Researcher: A loop glutamate flanked by antibody arginines marks this site on an ester cyclase from Alphaproteobacteria. The binder is an Fv, with heavy (HC) and light (LC) chains each numbered sequentially.

The target is: MVAQTGAAGPSVKAADSEKAEANLARFERLDFEAWNKRDWDLFRQLHGESVIVGGFGQHTENVEDHVAWAQAFLTQNPDNQIEAHPIRIGAGDWTAVTGVFNDGSTMATIARWENGQVVEEYLFQLVTGR

The starting design is: VH: QVQLVQSGAEVKKPGASVKVSCKASGYIFTGFGISWVRQAPGQGLEWMGVISGGGDTEYAQKLQGRVTMTTDTSTSTAYMELRSLRSDDTAVYYCARELEGVLRVWGQGTTVTVSS VL: DIQMTQSPSSLSASVGDRVTITCRASEDIDDYLSWYQQKPGKAPKLLIYAAKYEETGVPSRFSGSGSGTDFTLTISSLQPEDFATYYCQQYYDFITFGQGTKLEIK

In silico complex, binder last:
């Protein structure tokens, strides 16, 4: 599949299996539906109960603590929206996805999936000099 | 609070050029592209081209050779210049902030009338 | 050049009706499709991106579906403020708009 080029930087979609492709689609729903619409039921559903999340100023070891972190973040950043995933790579049980926020700042999420749920998640903030 | 504000209406004669500006605010200007889209009276939307945050351009094939898109990052302003105007270039010209082809934020539009 | 064909070109419907507008791409565009609403004298407004995700602030009565070449915008219960012109747009390879669907409330 060829993504468009020439806009705000590279756009890549690659998956090494149907499972990886399905997990990329689930991560899309996590950001564009759950996060953007503040749908905490869907947010919980897409994470394992004992999900480990690290980075972006957090370390949590279960889904309820991760939800609490997300709710606190969005209380401090009520207009926050994720607008795009320019880089979307899936390999084995892993996904690596970049996210562009509505203010232009960028982050990346590297996640490990089991049975359609995130069980391990690493969050990175891109420091850019563009 | 993301906003695109365009320059005012223009009336031009055939053969002239027009340059429309689009001033952006409320976001990291170079993090997004600016697409230009026009709409002739009673007609649909026509994509004209895009300039990326890095200054790279892509133009619609129909307009190659007649259109130039530029930016001034110090003022967060995009420009679209259309040369060798014809009466069928009469339209409302929009700028829109673009990310991966999705046009989330639009300017108010600039009416360009080309008449003899 | 990817061509986008909308159907119907115009329609009339009553408040409360379920309205469906379709968009067909000349080649497979995966889910790289957006929908816009435009009211007279106004800039277009993004409703749906990636074929199915609602933009923030868009009423839940708007939904999108489809992939590949066939896409649908649905308004589940038409409101008076929904009469407008609707455009689909592909962004798989450059950008192309559909010709528009004018929705009139009657």
């Amino acid at each position: 599949m060829v993504a468009q080029t020439g806009a705000a930087g590279p756009s890549v979609k690659a998956a090494d299996s149907e499972k990886a492709e399905a997990n990329l689609a689930r991560f899309e729903r996590l950001d564009f539906e759950a996060w953007n619409k503040r749908d905490w039921d869907l947010f919980r559903q897409l994470h394992g109960e004992s999900v480990i999340v690290g980075g972006f100023g957090q370390h949590t070891e279960n889904v309820e603590d991760h939800v609490a972190w997300a709710q606190a973040f969005l209380t401090q950043n009520p207009d926050n929206q994720i607008e795009a995933h320019p880089i979307r790579i899936g390999a084995g049980d892993w996904t690596a996805v970049t996210g562009v926020f509505n203010d232009g700042s960028t982050m990346a999420t590297i996640a490990r999936w089991e049975n359609g749920q995130v069980v391990e998640e690493y969050l990175f903030q891109l420091v850019t000099g563009r | 609070q993301v906003q695109l504000v365009q320059s005012g209406a223009e009336v031009k004669k055939p053969g002239a050029s027009v340059k429309v500006s689009c001033k952006a605010s409320g976001y990291i200007f170079t993090g997004f592209g600016i697409s230009w889209v026009r709409q002739a009276p009673g007609q649909g939307l026509e994509w004209m081209g895009v300039i990326s945050g890095g200054g790279d351009t892509e133009y619609a094939q129909k307009l190659q050779g007649r259109v130039t898109m530029t930016t001034d990052t110090s003022t967060s302003t995009a420009y679209m210049e259309l040369r060798s105007l014809r009466s069928d270039d009469t339209a409302v010209y929009y700028c829109a902030r673009e990310l991966e082809g999705v046009l989330r934020v639009w300017g108010q539009g600039t009416t360009v009338t080309v008449s003899s | 050049d990817i061509q986008m064909t909308q159907s119907p070109s115009s329609l009339s419907a009553s408040v409360g009706d379920r309205v469906t507008i379709t968009c067909r791409a000349s080649e497979d565009i995966d889910d790289y499709l957006s929908w816009y609403q435009q009211k007279p004298g106004k800039a277009p407004k993004l409703l749906i991106y990636a074929a199915k995700y609602e933009e923030t602030g868009v009423p839940s009565r708007f939904s999108g579906s489809g992939s590949g070449t066939d896409f649908t915008l649905t308004i589940s219960s038409l409101q008076p403020e929904d009469f407008a012109t609707y455009y689909c747009q592909q962004y798989y390879d450059f950008i192309t708009f559909g010709q528009g669907t004018k929705l009139e409330i009657k």

Modeller: That glutamate is target Glu83, and the arginines are HC Arg97 and Arg104 in CDR-H3. Every structure and effect here comes from computation rather than measurement.

Researcher: The first trial combines HC p.Glu100Lys and HC p.Arg104Ser. Does this variant lose affinity?

Modeller: Yes, it is predicted to lose a great deal. In CDR-H3, Glu100 hydrogen-bonds to target Ser11 and rests against Ala84 and Pro86, while HC Arg104 engages both the carboxylate and backbone of target Glu83. Serine cannot supply that salt bridge, though the charge reversal may also hurt. The variant has no reliable pose, and the start remains the current lead.

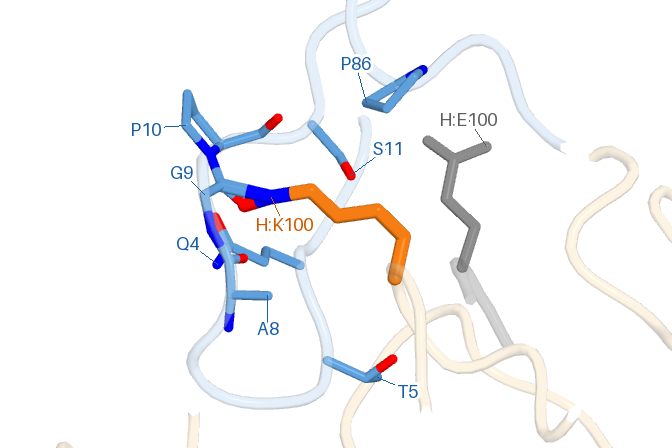
HC p.Glu100Lys is shown with the old side chain gray, the new one orange, and target residues including Ser11 and Pro86 blue. These views use one predicted model apiece and draw its polar contacts as dashes; a bond that most other predictions lack is treated as absent in the text.

Researcher: How do you rate HC p.Arg104Lys with LC p.Tyr91Lys?

Modeller: Harmful, by the prediction. Lysine keeps the charge at HC 104 but lacks the branched guanidinium that suits bonding to several oxygens of target Glu83. LC Tyr91, in CDR-L3, only grazes target Gln4. With the new arrangement uncertain, either substitution could be responsible.

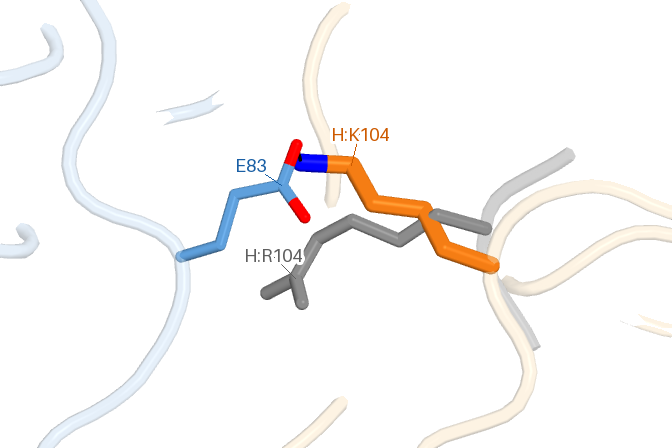
HC p.Arg104Lys is shown beside target Glu83.

Researcher: Could HC p.Arg97Asp with LC p.Tyr49Phe weaken the interaction?

Modeller: Yes, the expected weakening is severe. HC Arg97 forms a salt bridge with target Glu83 and hydrogen-bonds to the Asn102 backbone, so aspartate would probably bring repulsion. LC Tyr49, a framework residue, lies against target Phe32, and phenylalanine keeps its ring but drops the hydroxyl. The variant's own contacts are unresolved.

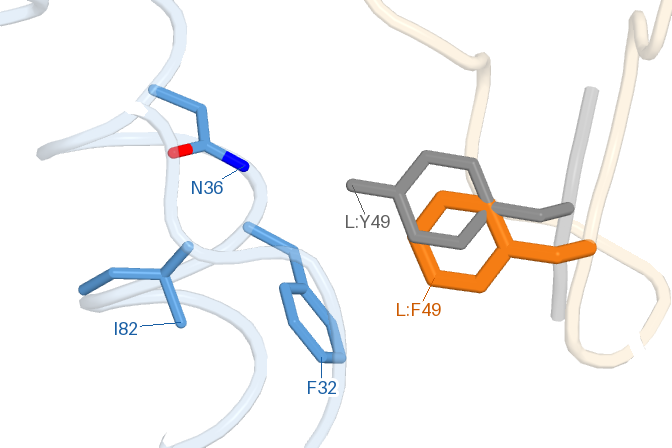
LC p.Tyr49Phe appears with target Phe32, Asn36 and Ile82.

Researcher: What is the verdict on HC p.Arg97Asn with LC p.Tyr32Phe?

Modeller: Strongly detrimental, as modelled. Neutral asparagine cannot form the salt bridge to target Glu83, and phenylalanine in CDR-L1 lacks the hydroxyl for tyrosine's hydrogen bond to target Arg88. Both are plausible costs, but no dependable pose confirms them.

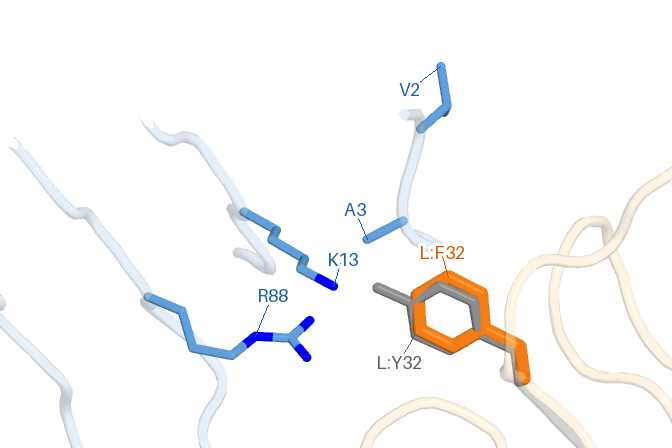
LC p.Tyr32Phe is laid onto the earlier design's pose, near target Ala3 and Arg88.

Researcher: What consequence do HC p.Gly53Thr and HC p.Glu100Asp have?

Modeller: Predicted binding becomes weaker. HC Asp100 keeps the contacts with target Ser11, Ala84 and Pro86, while position 53 in CDR-H2 brushes target Thr5 instead of Ala7. The antibody shifts, however: HC Arg104 loses its salt bridge, HC Ile28 its packing on target Gly104, and LC Thr56 its packing on target Gln81. The cost seems to arise away from the substitutions.

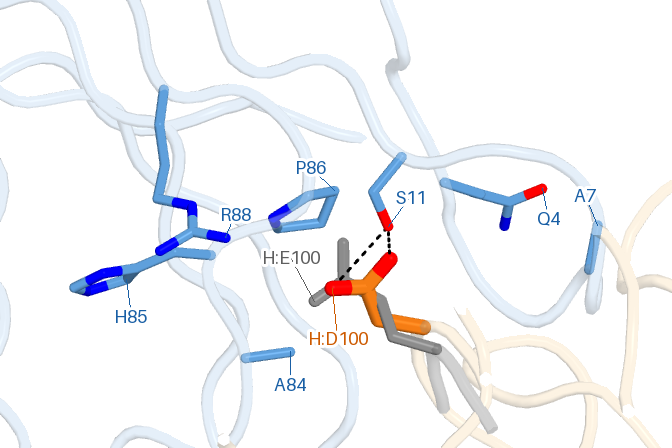
HC p.Glu100Asp is shown with target Ser11, Ala84 and Pro86.

Researcher: With HC p.Leu99Met and HC p.Glu100Ile, is the binder stronger or weaker than the current lead?

Modeller: Far weaker, in the prediction. HC Leu99 nestles against target Glu83, Ala84 and Val100, where a longer, more flexible methionine may fit less well. Isoleucine also removes the polar side chain beside target Ser11. The variant cannot be placed with confidence.

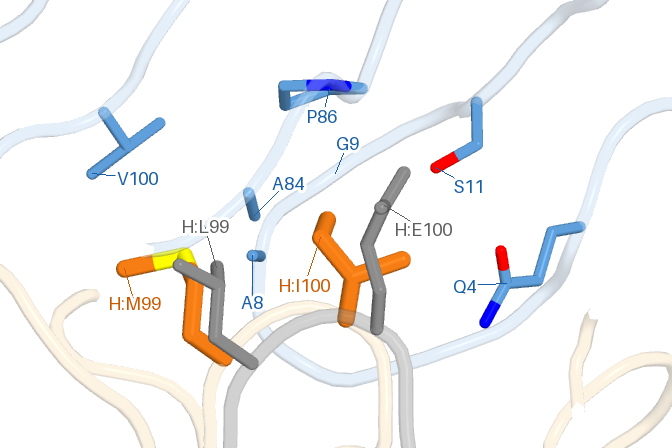
HC p.Leu99Met and p.Glu100Ile appear among target Ser11, Ala84, Pro86 and Val100.

Researcher: Does HC p.Glu100Asp with LC p.Tyr49Lys cost affinity?

Modeller: Yes, computed affinity falls sharply, and no clear pose emerges. Aspartate shortens the side chain near target Ser11, and lysine replaces the ring against target Phe32 with a charged chain. That probably suits an aromatic neighbour poorly, but neither substitution is tested alone.

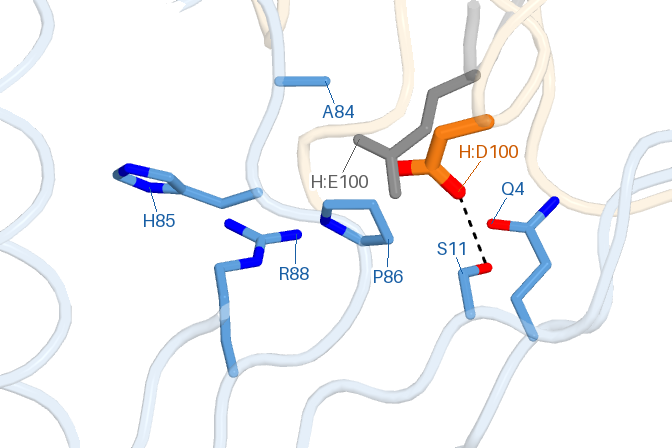
HC p.Glu100Asp is drawn near target Ser11, His85 and Pro86.

Researcher: Rate HC p.Asp56Ser together with HC p.Gly101Thr.

Modeller: Most likely very harmful to predicted binding. Asp56 in CDR-H2 and Gly101 in CDR-H3 only skim target Gly6 and Gln4, respectively, and the new geometry is unsettled, so contacts explain little. CDR-H3 may need glycine's small size or backbone freedom.

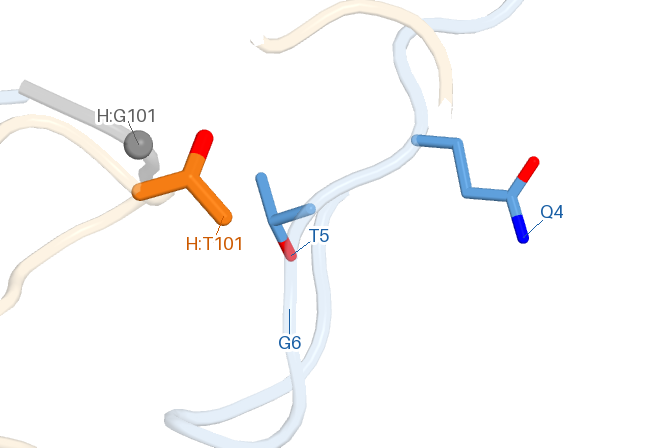
HC p.Gly101Thr is shown beside target Gln4, Thr5 and Gly6.

Researcher: Could HC p.Gly33Ala with LC p.Tyr32Trp weaken binding?

Modeller: Unlikely; it is expected to stay similar. HC 33, in CDR-H1, makes no lasting contact either way. As the pose shifts, tryptophan trades tyrosine's contacts with target Ala3 and Arg88 for packing against Pro10, suggesting that the Arg88 hydrogen bond is replaceable. The start is still the current lead.

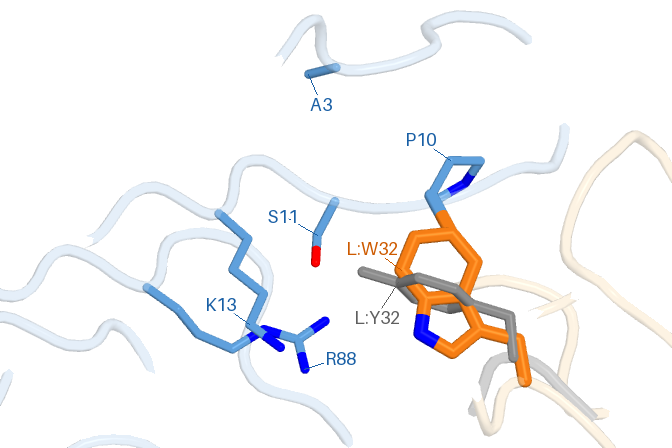
LC p.Tyr32Trp appears with target Ala3, Pro10 and Arg88.

Researcher: Your verdict on HC p.Arg97Asn with HC p.Arg104Tyr?

Modeller: Highly detrimental, as computed. Both positive partners of target Glu83 become neutral. There is no trustworthy structure, but lost charge pairing is the natural inference.

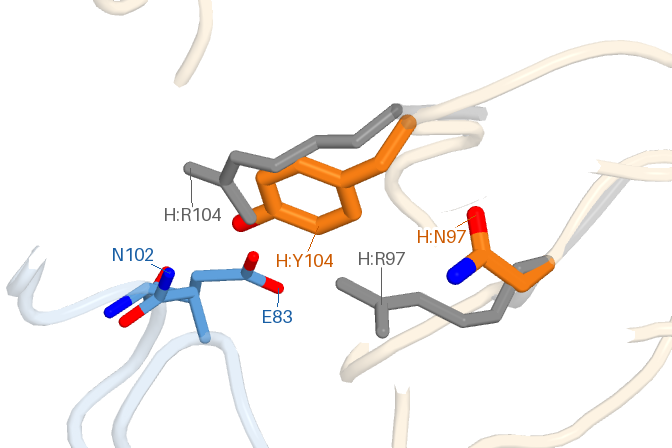
HC p.Arg97Asn and p.Arg104Tyr are overlaid on the earlier design's pose, beside target Glu83 and Asn102.

Researcher: What do HC p.Glu98Asp and LC p.Tyr32Lys do to binding?

Modeller: It is predicted to become stronger, and this variant becomes the current lead. The contacts do not explain why. Shortening HC 98 in CDR-H3 gives up packing against target Ala7, and LC Lys32 loses tyrosine's contacts while sitting near the like charge of target Arg88. HC Ser52 also leaves target Ala7, and HC Glu100 leaves target Ala84. Both substitutions carry forward, with neither individually credited.

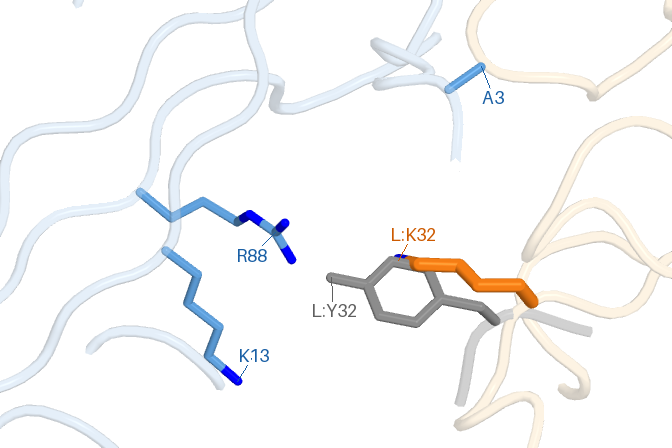
LC p.Tyr32Lys is shown with target Ala3, Lys13 and Arg88.

Researcher: Does adding HC p.Phe32Leu and LC p.Phe94Lys give a stronger binder or a weaker one?

Modeller: A much weaker one, as modelled, with no convincing placement. In the current lead, HC Phe32 in CDR-H1 lies against target Val100 and Gly104, a surface that leucine may cover less well than a flat ring. LC Phe94 in CDR-L3 has no persistent contact, although a charge there could still matter.

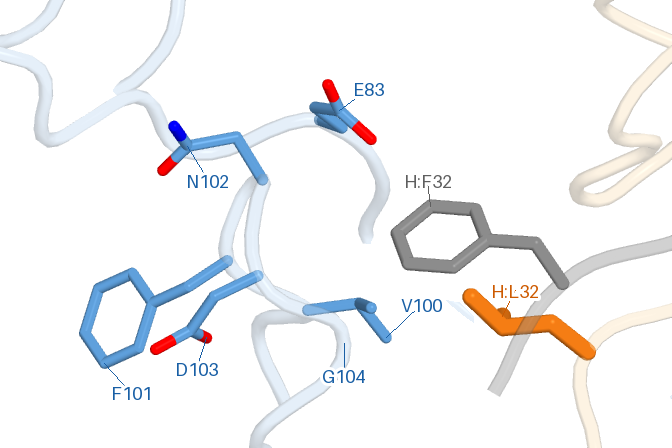
HC p.Phe32Leu is drawn with target Val100, Asp103 and Gly104.

Researcher: Is affinity lost with LC p.Asp93Lys and LC p.Phe94Tyr?

Modeller: No, predicted affinity is preserved. A faint touch on target Thr5 passes from LC 93 to LC 94, so this edge of CDR-L3 appears to contribute little. Neither substitution is kept.

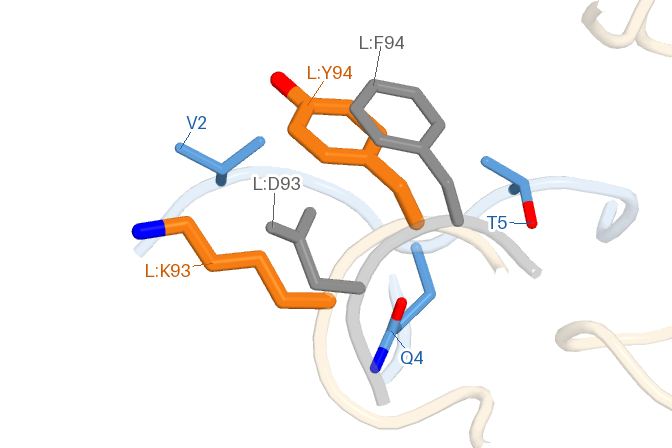
LC p.Asp93Lys and p.Phe94Tyr appear near target Val2, Gln4 and Thr5.

Researcher: Might HC p.Gly26Arg with LC p.Tyr53Ser weaken the interaction?

Modeller: Yes, a large drop is predicted. LC Tyr53 in CDR-L2 hydrogen-bonds to target Glu28 and spreads across the helical residues Glu28, Phe32 and Glu33. Serine is probably too small to do that. HC Gly26 in CDR-H1 has no stable contact, but with the pose undetermined, arginine may share the blame.

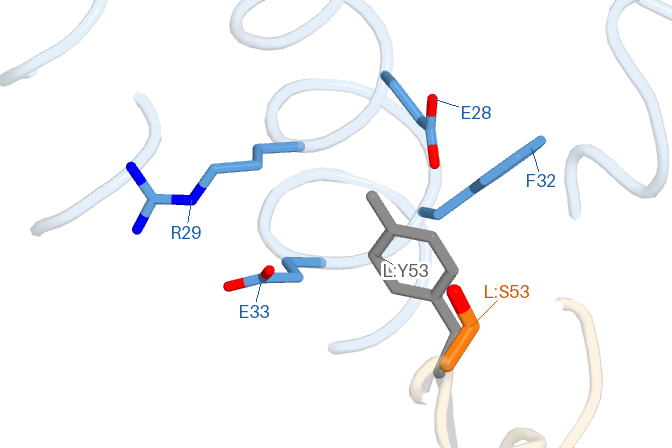
LC p.Tyr53Ser is superimposed on the earlier design's pose, by target Glu28, Phe32 and Glu33.

Researcher: And the verdict on HC p.Leu99Val with LC p.Lys52Glu?

Modeller: Detrimental, the prediction says. The shorter valine keeps target Glu83 but loses Ala84 and Val100, while LC 52 in CDR-L2 has no regular contact in either form. The antibody moves, bringing HC Trp47 and Val50 onto target Ala7 and HC Phe32 onto target Asp103. Those gains apparently fall short, as HC Tyr27 and Ile28 lose their hold on target Asp103 and Gly104, including a backbone hydrogen bond.

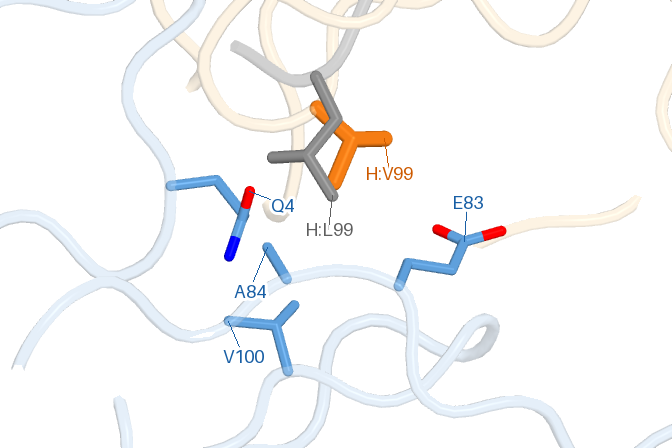
HC p.Leu99Val is shown with target Glu83, Ala84 and Val100.

Researcher: What follows from HC p.Gly31Lys with LC p.Glu55Gln?

Modeller: Modelled binding becomes stronger, and both substitutions join the current lead. HC Gly31 in CDR-H1 has no steady contact, whereas lysine reaches target Gly104. That added packing may help. LC 55 in CDR-L2 has no lasting contact before or after, but removing its charge could also contribute.

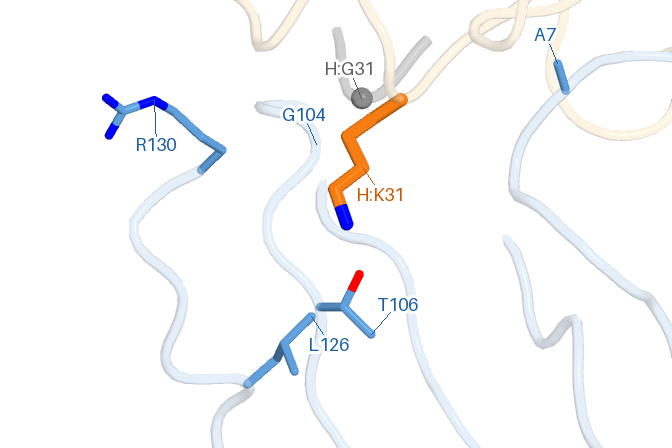
HC p.Gly31Lys appears with target Gly104, Thr106 and Leu126.

Researcher: Which describes HC p.Lys31Arg with LC p.Phe94Ser, stronger or weaker?

Modeller: Neither; it is expected to bind about equally, so the current lead stands. Arginine keeps the packing against target Gly104 and adds a hydrogen bond to Thr106, while serine gives up the contact LC Phe94 now makes with target Thr5. The effects may cancel, or both may be small.

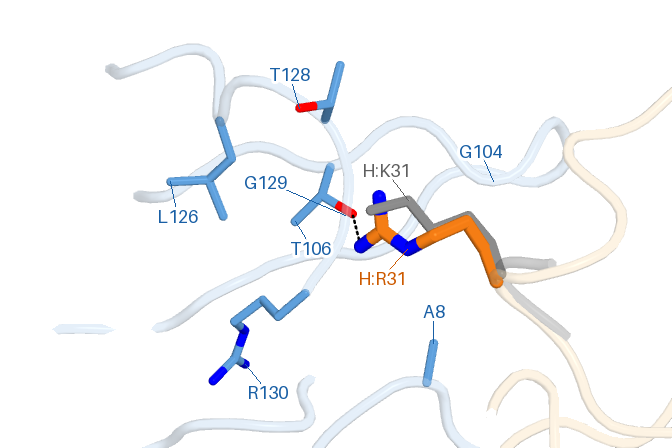
HC p.Lys31Arg is drawn beside target Gly104 and Thr106.

Researcher: Which design is best overall?

Modeller: The one carrying HC p.Gly31Lys, HC p.Glu98Asp, LC p.Tyr32Lys and LC p.Glu55Gln. Its predicted binding is far better than the start's, with moderate confidence in the interface.

Its sequence is: VH: QVQLVQSGAEVKKPGASVKVSCKASGYIFTKFGISWVRQAPGQGLEWMGVISGGGDTEYAQKLQGRVTMTTDTSTSTAYMELRSLRSDDTAVYYCARDLEGVLRVWGQGTTVTVSS VL: DIQMTQSPSSLSASVGDRVTITCRASEDIDDKLSWYQQKPGKAPKLLIYAAKYEQTGVPSRFSGSGSGTDFTLTISSLQPEDFATYYCQQYYDFITFGQGTKLEIK

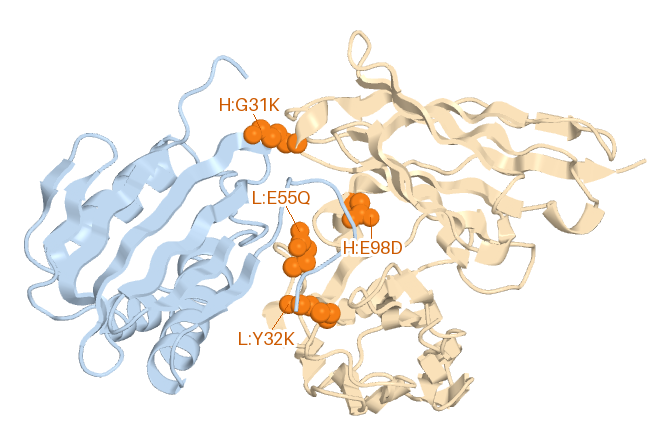
The final complex shows the target in pale blue and the binder in pale orange, with side chains that differ from the start as orange spheres.

Researcher: What does this target want from a binder?

Modeller: The predictions favor arginines at HC 97 and 104 around target Glu83, leucine at HC 99 against target Ala84 and Val100, and glutamate and glycine at HC 100 and 101, which finally hydrogen-bond to target Thr5 through their backbones. HC Tyr27, Ile28 and Phe32 cover target Asp103 and Gly104, joined by a long, positive side chain at HC 31. On the target helix, they favor tyrosines at LC 49 and 53, with LC Glu54 pairing with target Lys37.

LC 32, 93 and 94 appear more permissive. The predictions disfavor variants that strip the charges around target Glu83, shrink the side chains at HC 32, HC 99 or LC 53, or enlarge HC Gly101. Because the substitutions come in pairs, each single-position preference remains an inference.